# Shaping a minibinder against a bacterial phosphotyrosine protein phosphatase

A lone tryptophan sits in a helix of this bacterial phosphotyrosine protein phosphatase, offering a broad nonpolar surface in a site rich in glutamates. A 76-residue minibinder faces the site with its second and third helices.

Target sequence: MKRILFVCSQNKLRSPTAEQVFSLEPGLEVLSAGTNHDAENPITPELIEWADKILVMERIHREKLQKRYKAHINGKSIICLSIPDEYEYMDQELVRILKEKVPQFLA

Starting binder sequence: SYRALEREFERLKRLALEVLAAGDSLEQREEIRRYKVRMLEIAYEAGSRRMRKAFFNLKLRILRAHREAEARRAAQ

A model of the two together, with the target as the first chain:
Amino acid sequence: MKRILFVCSQNKLRSPTAEQVFSLEPGLEVLSAGTNHDAENPITPELIEWADKILVMERIHREKLQKRYKAHINGKSIICLSIPDEYEYMDQELVRILKEKVPQFLA
Amino acid sequence: SYRALEREFERLKRLALEVLAAGDSLEQREEIRRYKVRMLEIAYEAGSRRMRKAFFNLKLRILRAHREAEARRAAQ
Repeated sequence: MKRILFVCSQNKLRSPTAEQVFSLEPGLEVLSAGTNHDAENPITPELIEWADKILVMERIHREKLQKRYKAHINGKSIICLSIPDEYEYMDQELVRILKEKVPQFLA
Repeated sequence: SYRALEREFERLKRLALEVLAAGDSLEQREEIRRYKVRMLEIAYEAGSRRMRKAFFNLKLRILRAHREAEARRAAQ
């Protein structure tokens, strides 16, 4: 069982879409969170510890995690998907991009 | 309707917790995953911040229970 945490700023559009898209993949457990304090589900040290891999939407998200959670992030795989904040929840183009980019990091 | 979505969301939550309490087999984890996927769909279809938050809290509860079960098995 591989534990994947998807992260964007607000946890409203991109990271919940990623969570939904990959929730049924065999051998995966997925969650999503946001870096902002007012996010739907703000990221916590517990979520970071739980994750085997953290997939962030933009470089700024990775930078925030590394700065704020230095002790918990040390040794964690953090991958930037480079997906901009241009999509609504379950936007078909966003779903297509996620299906193209994400699987290469799940091995 | 919102009330129908809310009733189904709460039903799935109860089912997930019942399966969680009954054991920690691969089949039980897979059944819980299916309930969680459906609950996420309902929370977003309903546009309900309250349901999305309840869903997140349920996921944390399940995560903690699974971690405890794994730790217990590792100690044997």

All structures and effects described here are computed predictions, untested by experiment. Each candidate carries one or more mutations and is compared with the working design, the best binder so far.

## 1. Glu41→Leu

Predicted binding with Glu41→Leu worsens sharply. In helix 2, the binder's glutamate rests against target Gln20 and hydrogen-bonds to it. Leucine cannot make that bond, which may contribute, but the candidate has no reliable pose to inspect. Glu41 stays.

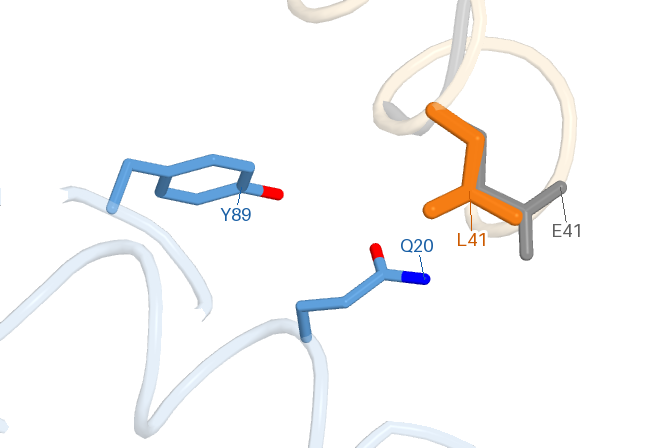
Glu41→Leu overlaid on the earlier pose, with the old side chain gray, the new one orange, and target Gln20 and Tyr89 blue. The close-ups each come from a single predicted structure, whose polar contacts are dashed; some don't hold up in repeat predictions, and the text doesn't count them.

## 2. Arg33→Glu, Val37→Lys and Leu60→Arg

Introducing Arg33→Glu, Val37→Lys and Leu60→Arg greatly lowers the binder's predicted affinity. In the working design, Arg33 hydrogen-bonds to the target backbone at Ser23 and Glu25, Val37 lies against target Ser23, and Leu60 grazes target Glu46. All three mutations alter charge, and with the complex now uncertain, none can be singled out. The set is dropped.

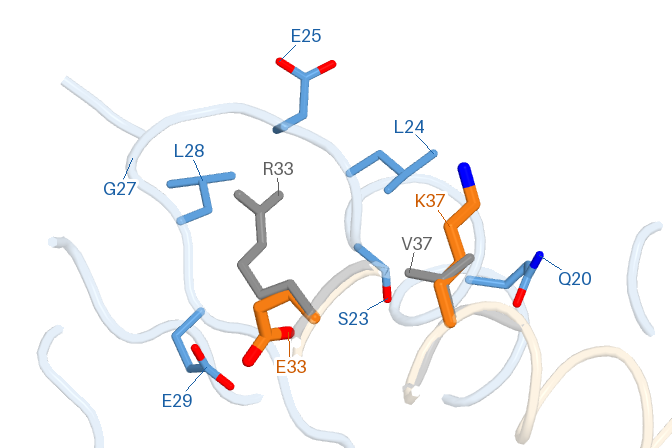
Arg33→Glu and Val37→Lys overlaid on the earlier pose, near target Ser23, Glu25 and Glu29.

## 3. Lys59→Val

Lys59→Val, when placed in the working design, shifts modelled binding very unfavorably. From helix 3, the lysine forms a salt bridge with target Glu19 and leans on target Leu31. Valine is short, uncharged and less suited to a helix, so it probably cannot fill either role. No dependable pose emerges, and Lys59 is retained.

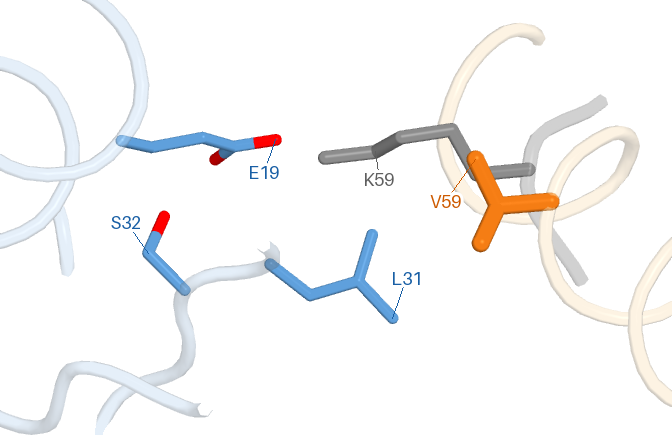
Lys59→Val beside target Glu19, Leu31 and Ser32.

## 4. Arg67→Asn

Taken on its own, Arg67→Asn appears to disfavor binding in the model. The helix 3 arginine pairs with target Glu46, whereas asparagine only brushes target Arg3. Losing the salt bridge is the likely cost, and Arg67 stays.

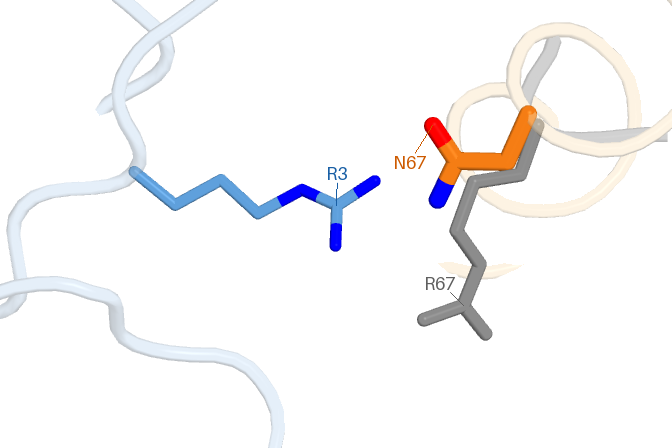
Arg67→Asn near target Arg3, with the old binder overlaid on the new pose.

## 5. Arg33→Leu, Leu63→Lys and Arg64→Asn

Computed binding with Arg33→Leu, Leu63→Lys and Arg64→Asn worsens greatly. The mutations remove the group that bonds to the target backbone from position 33, put a charge where leucine meets target Trp50, and take a salt-bridge partner from target Glu46. Any of these could matter. The candidate cannot be placed with confidence and is set aside.

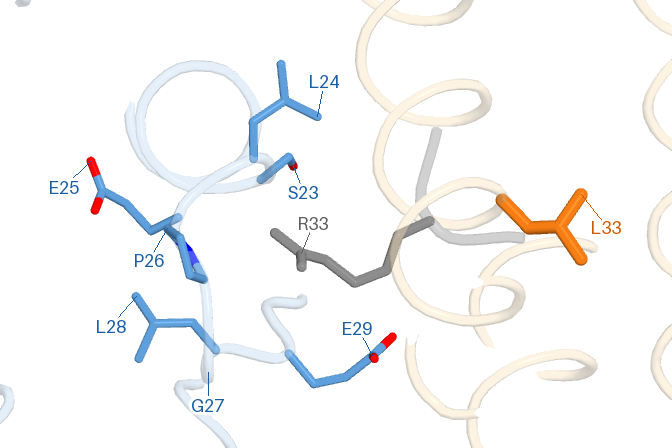
Arg33→Leu overlaid on the earlier pose, beside target Ser23 through Glu29.

## 6. Leu63→Gln

Introducing Leu63→Gln into the binder steeply lowers its predicted affinity. This helix 3 leucine lies against target Trp50, while the glutamine version finds no convincing pose. The two side chains are broadly similar in size, which suggests that the indole ring needs a nonpolar partner. Leu63 is kept.

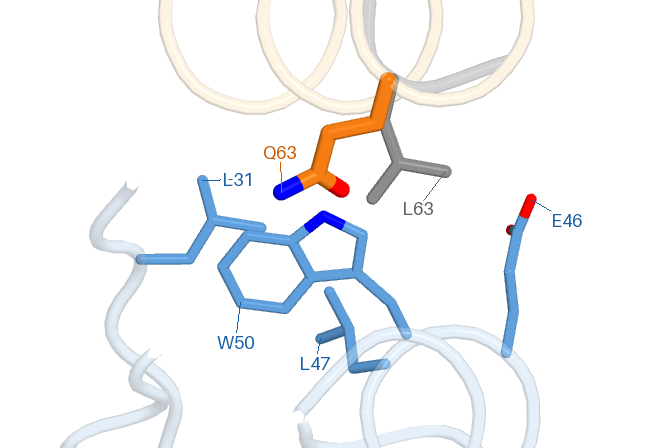
Leu63→Gln overlaid on the earlier pose, among target Leu31, Glu46, Leu47 and Trp50.

## 7. Arg67→Tyr

Arg67→Tyr, placed in the working design, shifts predicted binding unfavorably. Tyrosine is large but cannot reproduce the salt bridge to target Glu46, and its own contacts are uncertain. Since both a small and a large neutral replacement fare worse, charge seems to be what helps here. Arg67 remains.

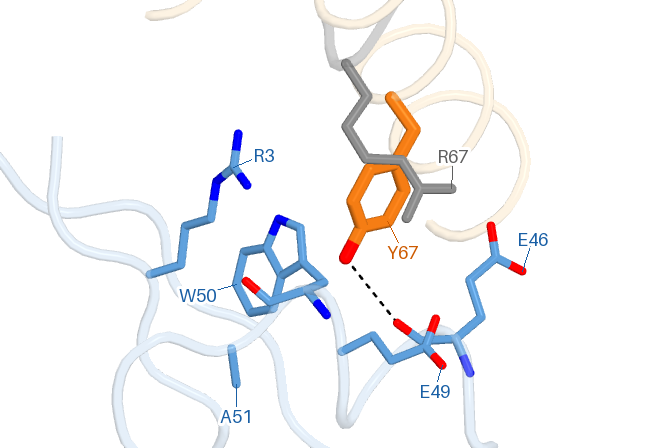
Arg67→Tyr with target Arg3, Glu46, Glu49 and Trp50.

## 8. Glu41→Gln, Arg52→Ala and Phe56→Gln

Taken as a set, Glu41→Gln, Arg52→Ala and Phe56→Gln appear to disfavor modelled binding. Glutamine at 41 could in principle still bond to target Gln20, but alanine gives up the salt bridge to target Glu40, and position 56 loses the ring that covers target Asn41. The pose is unresolved and the effects cannot be separated. None is carried forward.

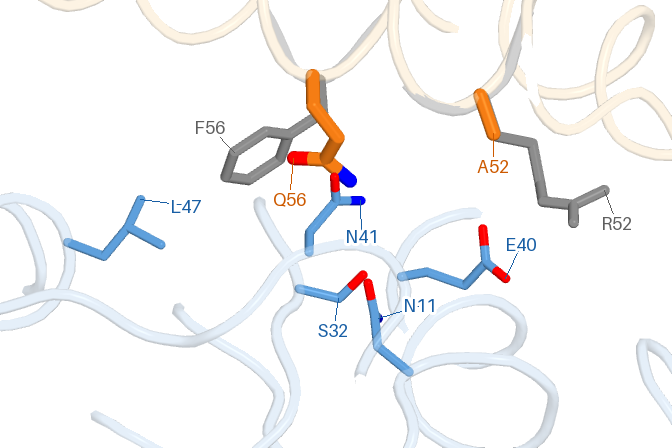
Phe56→Gln and Arg52→Ala overlaid on the earlier pose, near target Glu40 and Asn41.

## 9. Arg33→His, Arg49→Glu and Leu60→Ala

Binding with Arg33→His, Arg49→Glu and Leu60→Ala is predicted to worsen. Histidine may fall short of the target backbone that Arg33 reaches, and glutamate at 49 could repel target Glu40, formerly a salt-bridge partner. Leu60 has only a glancing contact to lose. No trustworthy pose is available to check these ideas, and the working design stands.

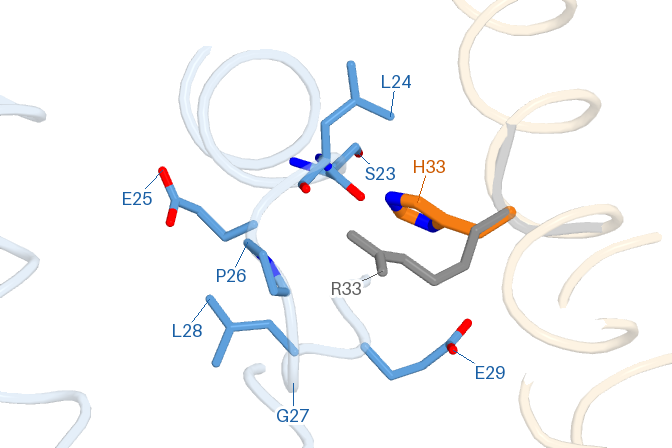
Arg33→His overlaid on the earlier pose, beside target Ser23 through Glu29.

## 10. Arg49→His

Introducing Arg49→His into the binder lowers its computed affinity. The helix 3 arginine bridges to target Glu40 while lying near the like charge of target Lys12. Histidine makes only a hydrogen bond to that glutamate. In this setting the salt bridge seems worth the nearby repulsion, and Arg49 stays.

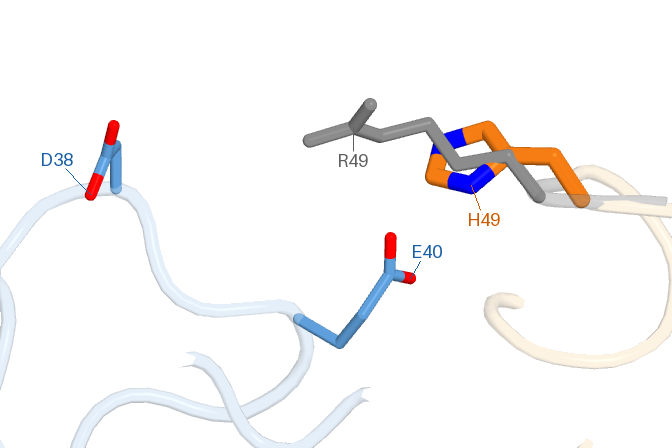
Arg49→His with target Asp38 and Glu40.

## 11. Val37→His

Val37→His, when placed in the working design, shifts predicted binding very favorably. Valine in helix 2 simply rests on target Ser23. Histidine hydrogen-bonds to that serine, makes a backbone hydrogen bond with target Gln20, and fits against target Gln20 and Leu24. A ring with polar nitrogens plausibly suits this partly polar patch because it can pack and bond at once.

Nearby, binder Arg33 trades its bond to the target Ser23 backbone for a salt bridge with target Glu29. Binder Glu41 loses its hydrogen bond to target Gln20, so that bond is apparently dispensable here. This candidate becomes the working design.

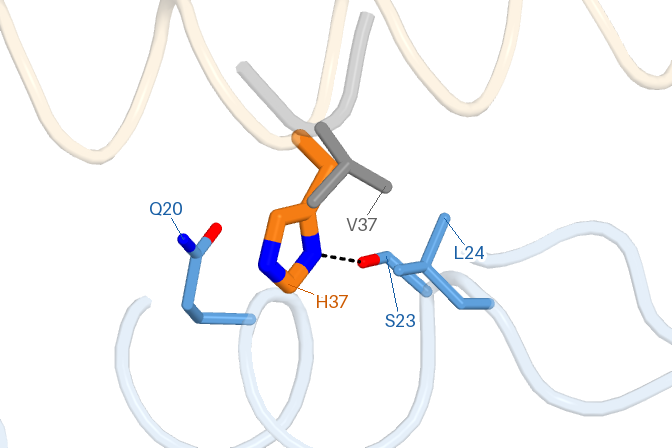
Val37→His with target Gln20, Ser23 and Leu24.

## 12. Arg29→His

Taken on its own, Arg29→His appears to disfavor computed binding strongly. The helix 2 arginine lies near another positive residue, target Arg3, while histidine just skims target Glu29. Relieving that repulsion might be expected to help, so the contacts do not explain the result. Arg29 is retained.

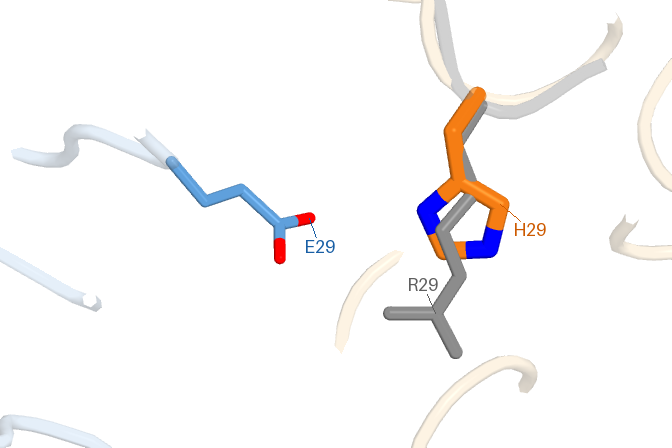
Arg29→His beside target Glu29.

## 13. Arg33→Lys

Predicted binding with Arg33→Lys improves. Arginine's salt bridge to target Glu29 gives way to packing against target Leu24 and Glu29, with hydrogen bonds to the target backbone at Glu25 and Leu28. Lysine's compact ammonium group may fit among these carbonyls better than a broad guanidinium group.

Helix 2 also gains contacts elsewhere: Arg29 meets target Met1, Glu30 bonds to the backbone of target Gly27, and Arg34 settles against target Leu24. Lys33 joins His37 in the working design.

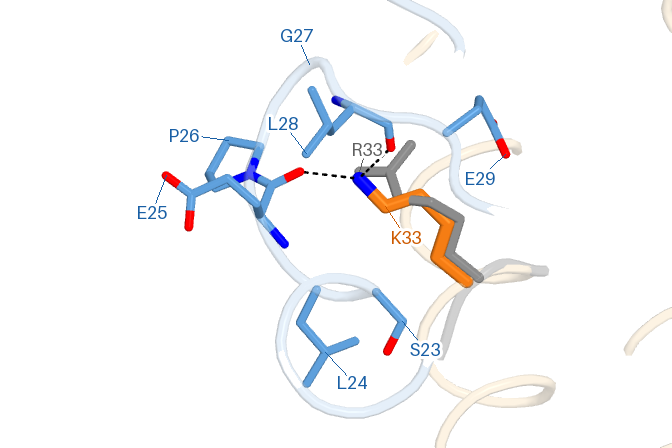
Arg33→Lys beside target Ser23 through Glu29.

## 14. Lys33→His, Arg34→Glu and Arg49→Ala

Introducing Lys33→His, Arg34→Glu and Arg49→Ala sharply lowers the binder's expected affinity. The original residues respectively bond to the target backbone, lean on target Leu24 and pair with target Glu40. Stripping positive charge from a binder facing an acidic site is a plausible cause, although the new pose is unreliable and no mutation is isolated. All are discarded.

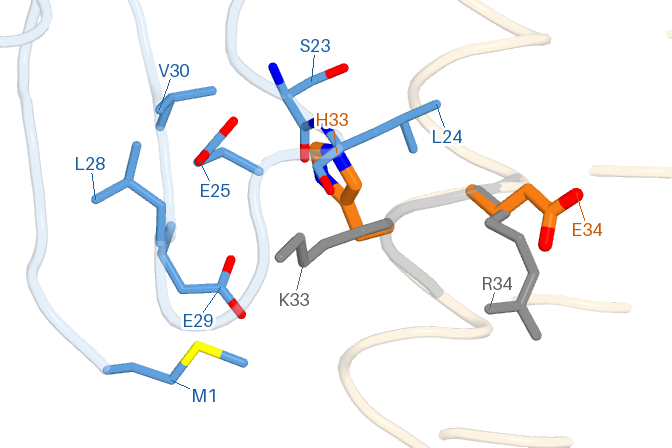
Lys33→His and Arg34→Glu overlaid on the earlier pose, near target Leu24, Glu25, Leu28 and Glu29.

## 15. Leu40→Gln, Tyr44→Arg and Phe55→Leu

Leu40→Gln, Tyr44→Arg and Phe55→Leu, placed together in the working design, shift modelled binding favorably. Glutamine keeps leucine's contact with target Gln20, gives up target Glu19 and adds a hydrogen bond to target Tyr89. Arg44 preserves tyrosine's bond to the target Lys12 backbone and its contact with target Tyr89, but no longer packs against target Lys12 or Pro16. Position 55 goes from grazing target Glu19 to having no lasting contact.

Binder Arg49 loses its salt bridge to target Glu40. The backbone bond between His37 and target Gln20 also drops out, though it appears in another assessment of this same sequence. The new bond to target Tyr89 may help offset these losses, but credit belongs to the set, and all three mutations are carried forward.

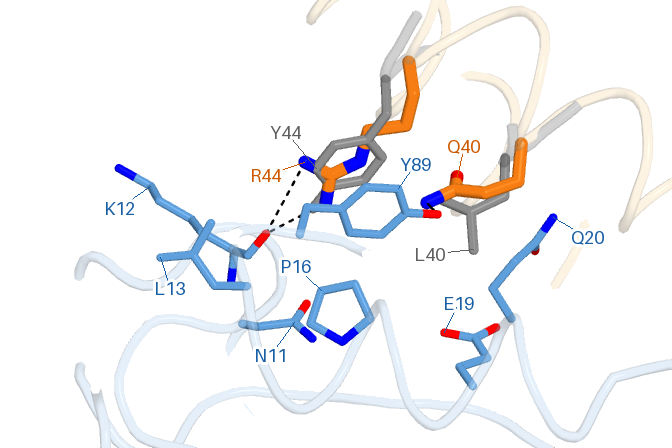
Tyr44→Arg and Leu40→Gln with target Lys12, Pro16, Glu19, Gln20 and Tyr89.

## 16. Phe56→Leu

Taken on its own, Phe56→Leu appears binding-neutral in the model. Both side chains lie against target Asn41, and binder Arg64 gains packing with target Glu46. A nonpolar side chain seems sufficient here, with or without a ring. The working design keeps Phe56.

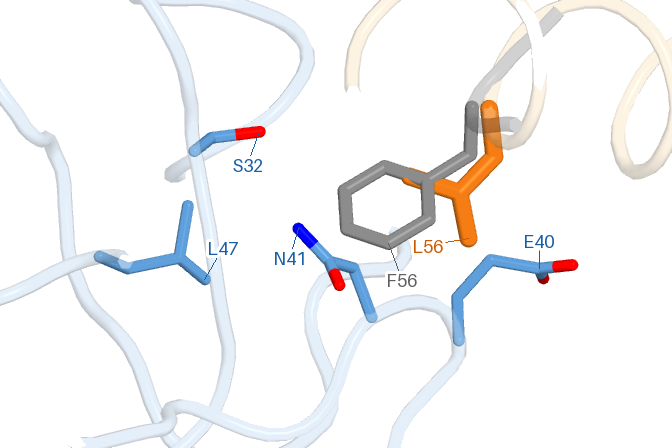
Phe56→Leu with target Ser32, Glu40, Asn41 and Leu47.

## 17. Glu30→Phe

Predicted binding with Glu30→Phe holds. A hydrogen bond to the backbone of target Gly27 is exchanged for nonpolar contact with target Leu24. Meanwhile, binder Arg29, Lys33 and Arg34 lose their packing against target Met1, Glu29 and Leu24, respectively. Gains and losses may roughly cancel, and Glu30 stays.

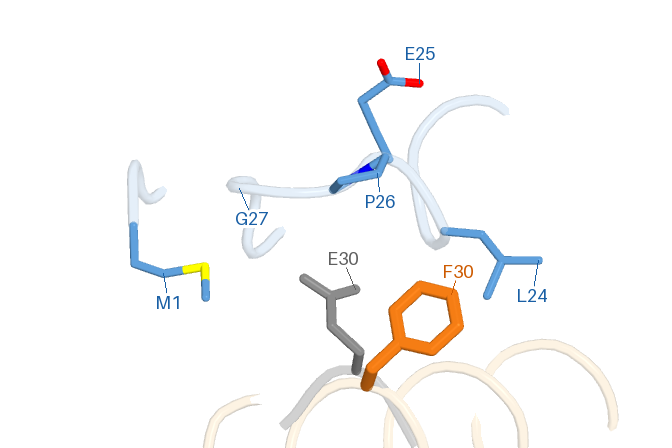
Glu30→Phe with target Met1, Leu24 and Gly27.

## 18. Glu30→Ser, Arg52→Asn and Leu63→Tyr

Introducing Glu30→Ser, Arg52→Asn and Leu63→Tyr greatly lowers computed affinity. Serine loses the bond to target Gly27, and asparagine reduces the salt bridge with target Glu40 to a faint touch. Tyrosine, like leucine, lies against target Glu46 and Trp50. Binder Arg29 and Arg34 also lose their packing with target Met1 and Leu24. The missing salt bridge may contribute, but so may the other changes. None is kept.

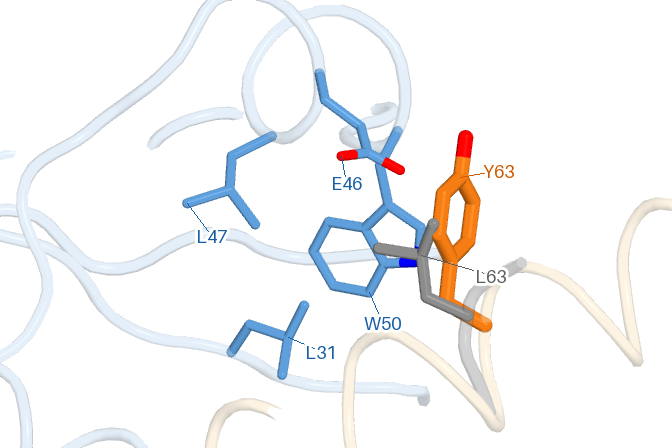
Leu63→Tyr among target Leu31, Glu46, Leu47 and Trp50.

## The resulting design

The best design overall is candidate 15, which is predicted to bind far better than the start. It carries Arg33→Lys, Val37→His, Leu40→Gln, Tyr44→Arg and Phe55→Leu, and its interface is modelled with confidence.

Final binder sequence: SYRALEREFERLKRLALEVLAAGDSLEQREEIKRYKHRMQEIAREAGSRRMRKALFNLKLRILRAHREAEARRAAQ

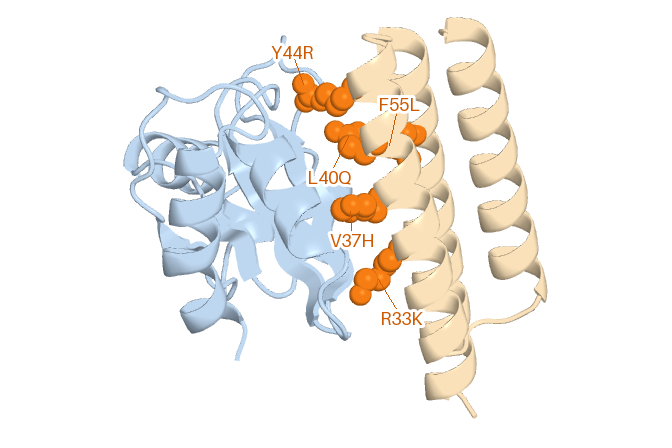
The whole final complex, with the target pale blue, the binder pale orange, and side chains that differ from the start as orange spheres.

## What this target wants from a binder

Along binder helix 2, the predictions favor side chains that combine packing with hydrogen bonding. The clearest cases are histidine at 37, facing target Gln20, Ser23 and Leu24, and lysine at 33, reaching the target backbone at Glu25 and Leu28. Gln40 and Arg44, beside target Tyr89, are supported only as part of a group. Arginine is preferred to histidine at 29, while position 30 accepts either glutamate or phenylalanine.

Along helix 3, they favor nonpolar contacts flanked by long, positive side chains. Leu63 covers target Trp50, phenylalanine or leucine at 56 meets target Asn41, and Lys59 pairs with target Glu19. Binder Arg52 and Arg64 bridge to target Glu40 and Glu46, although neither is varied alone. Untested salt bridges also link binder Lys36 to target Glu29 and binder Glu70 to target Arg3.

The predictions argue against glutamine at 63, valine at 59 and leucine at 41. They also disfavor replacing the arginines at 49 and 67 in the starting design, even though neither holds a salt bridge in the final model. On this acidic surface, they generally favor preserving positive charge and adding hydrogen bonds while keeping the tryptophan's partner nonpolar.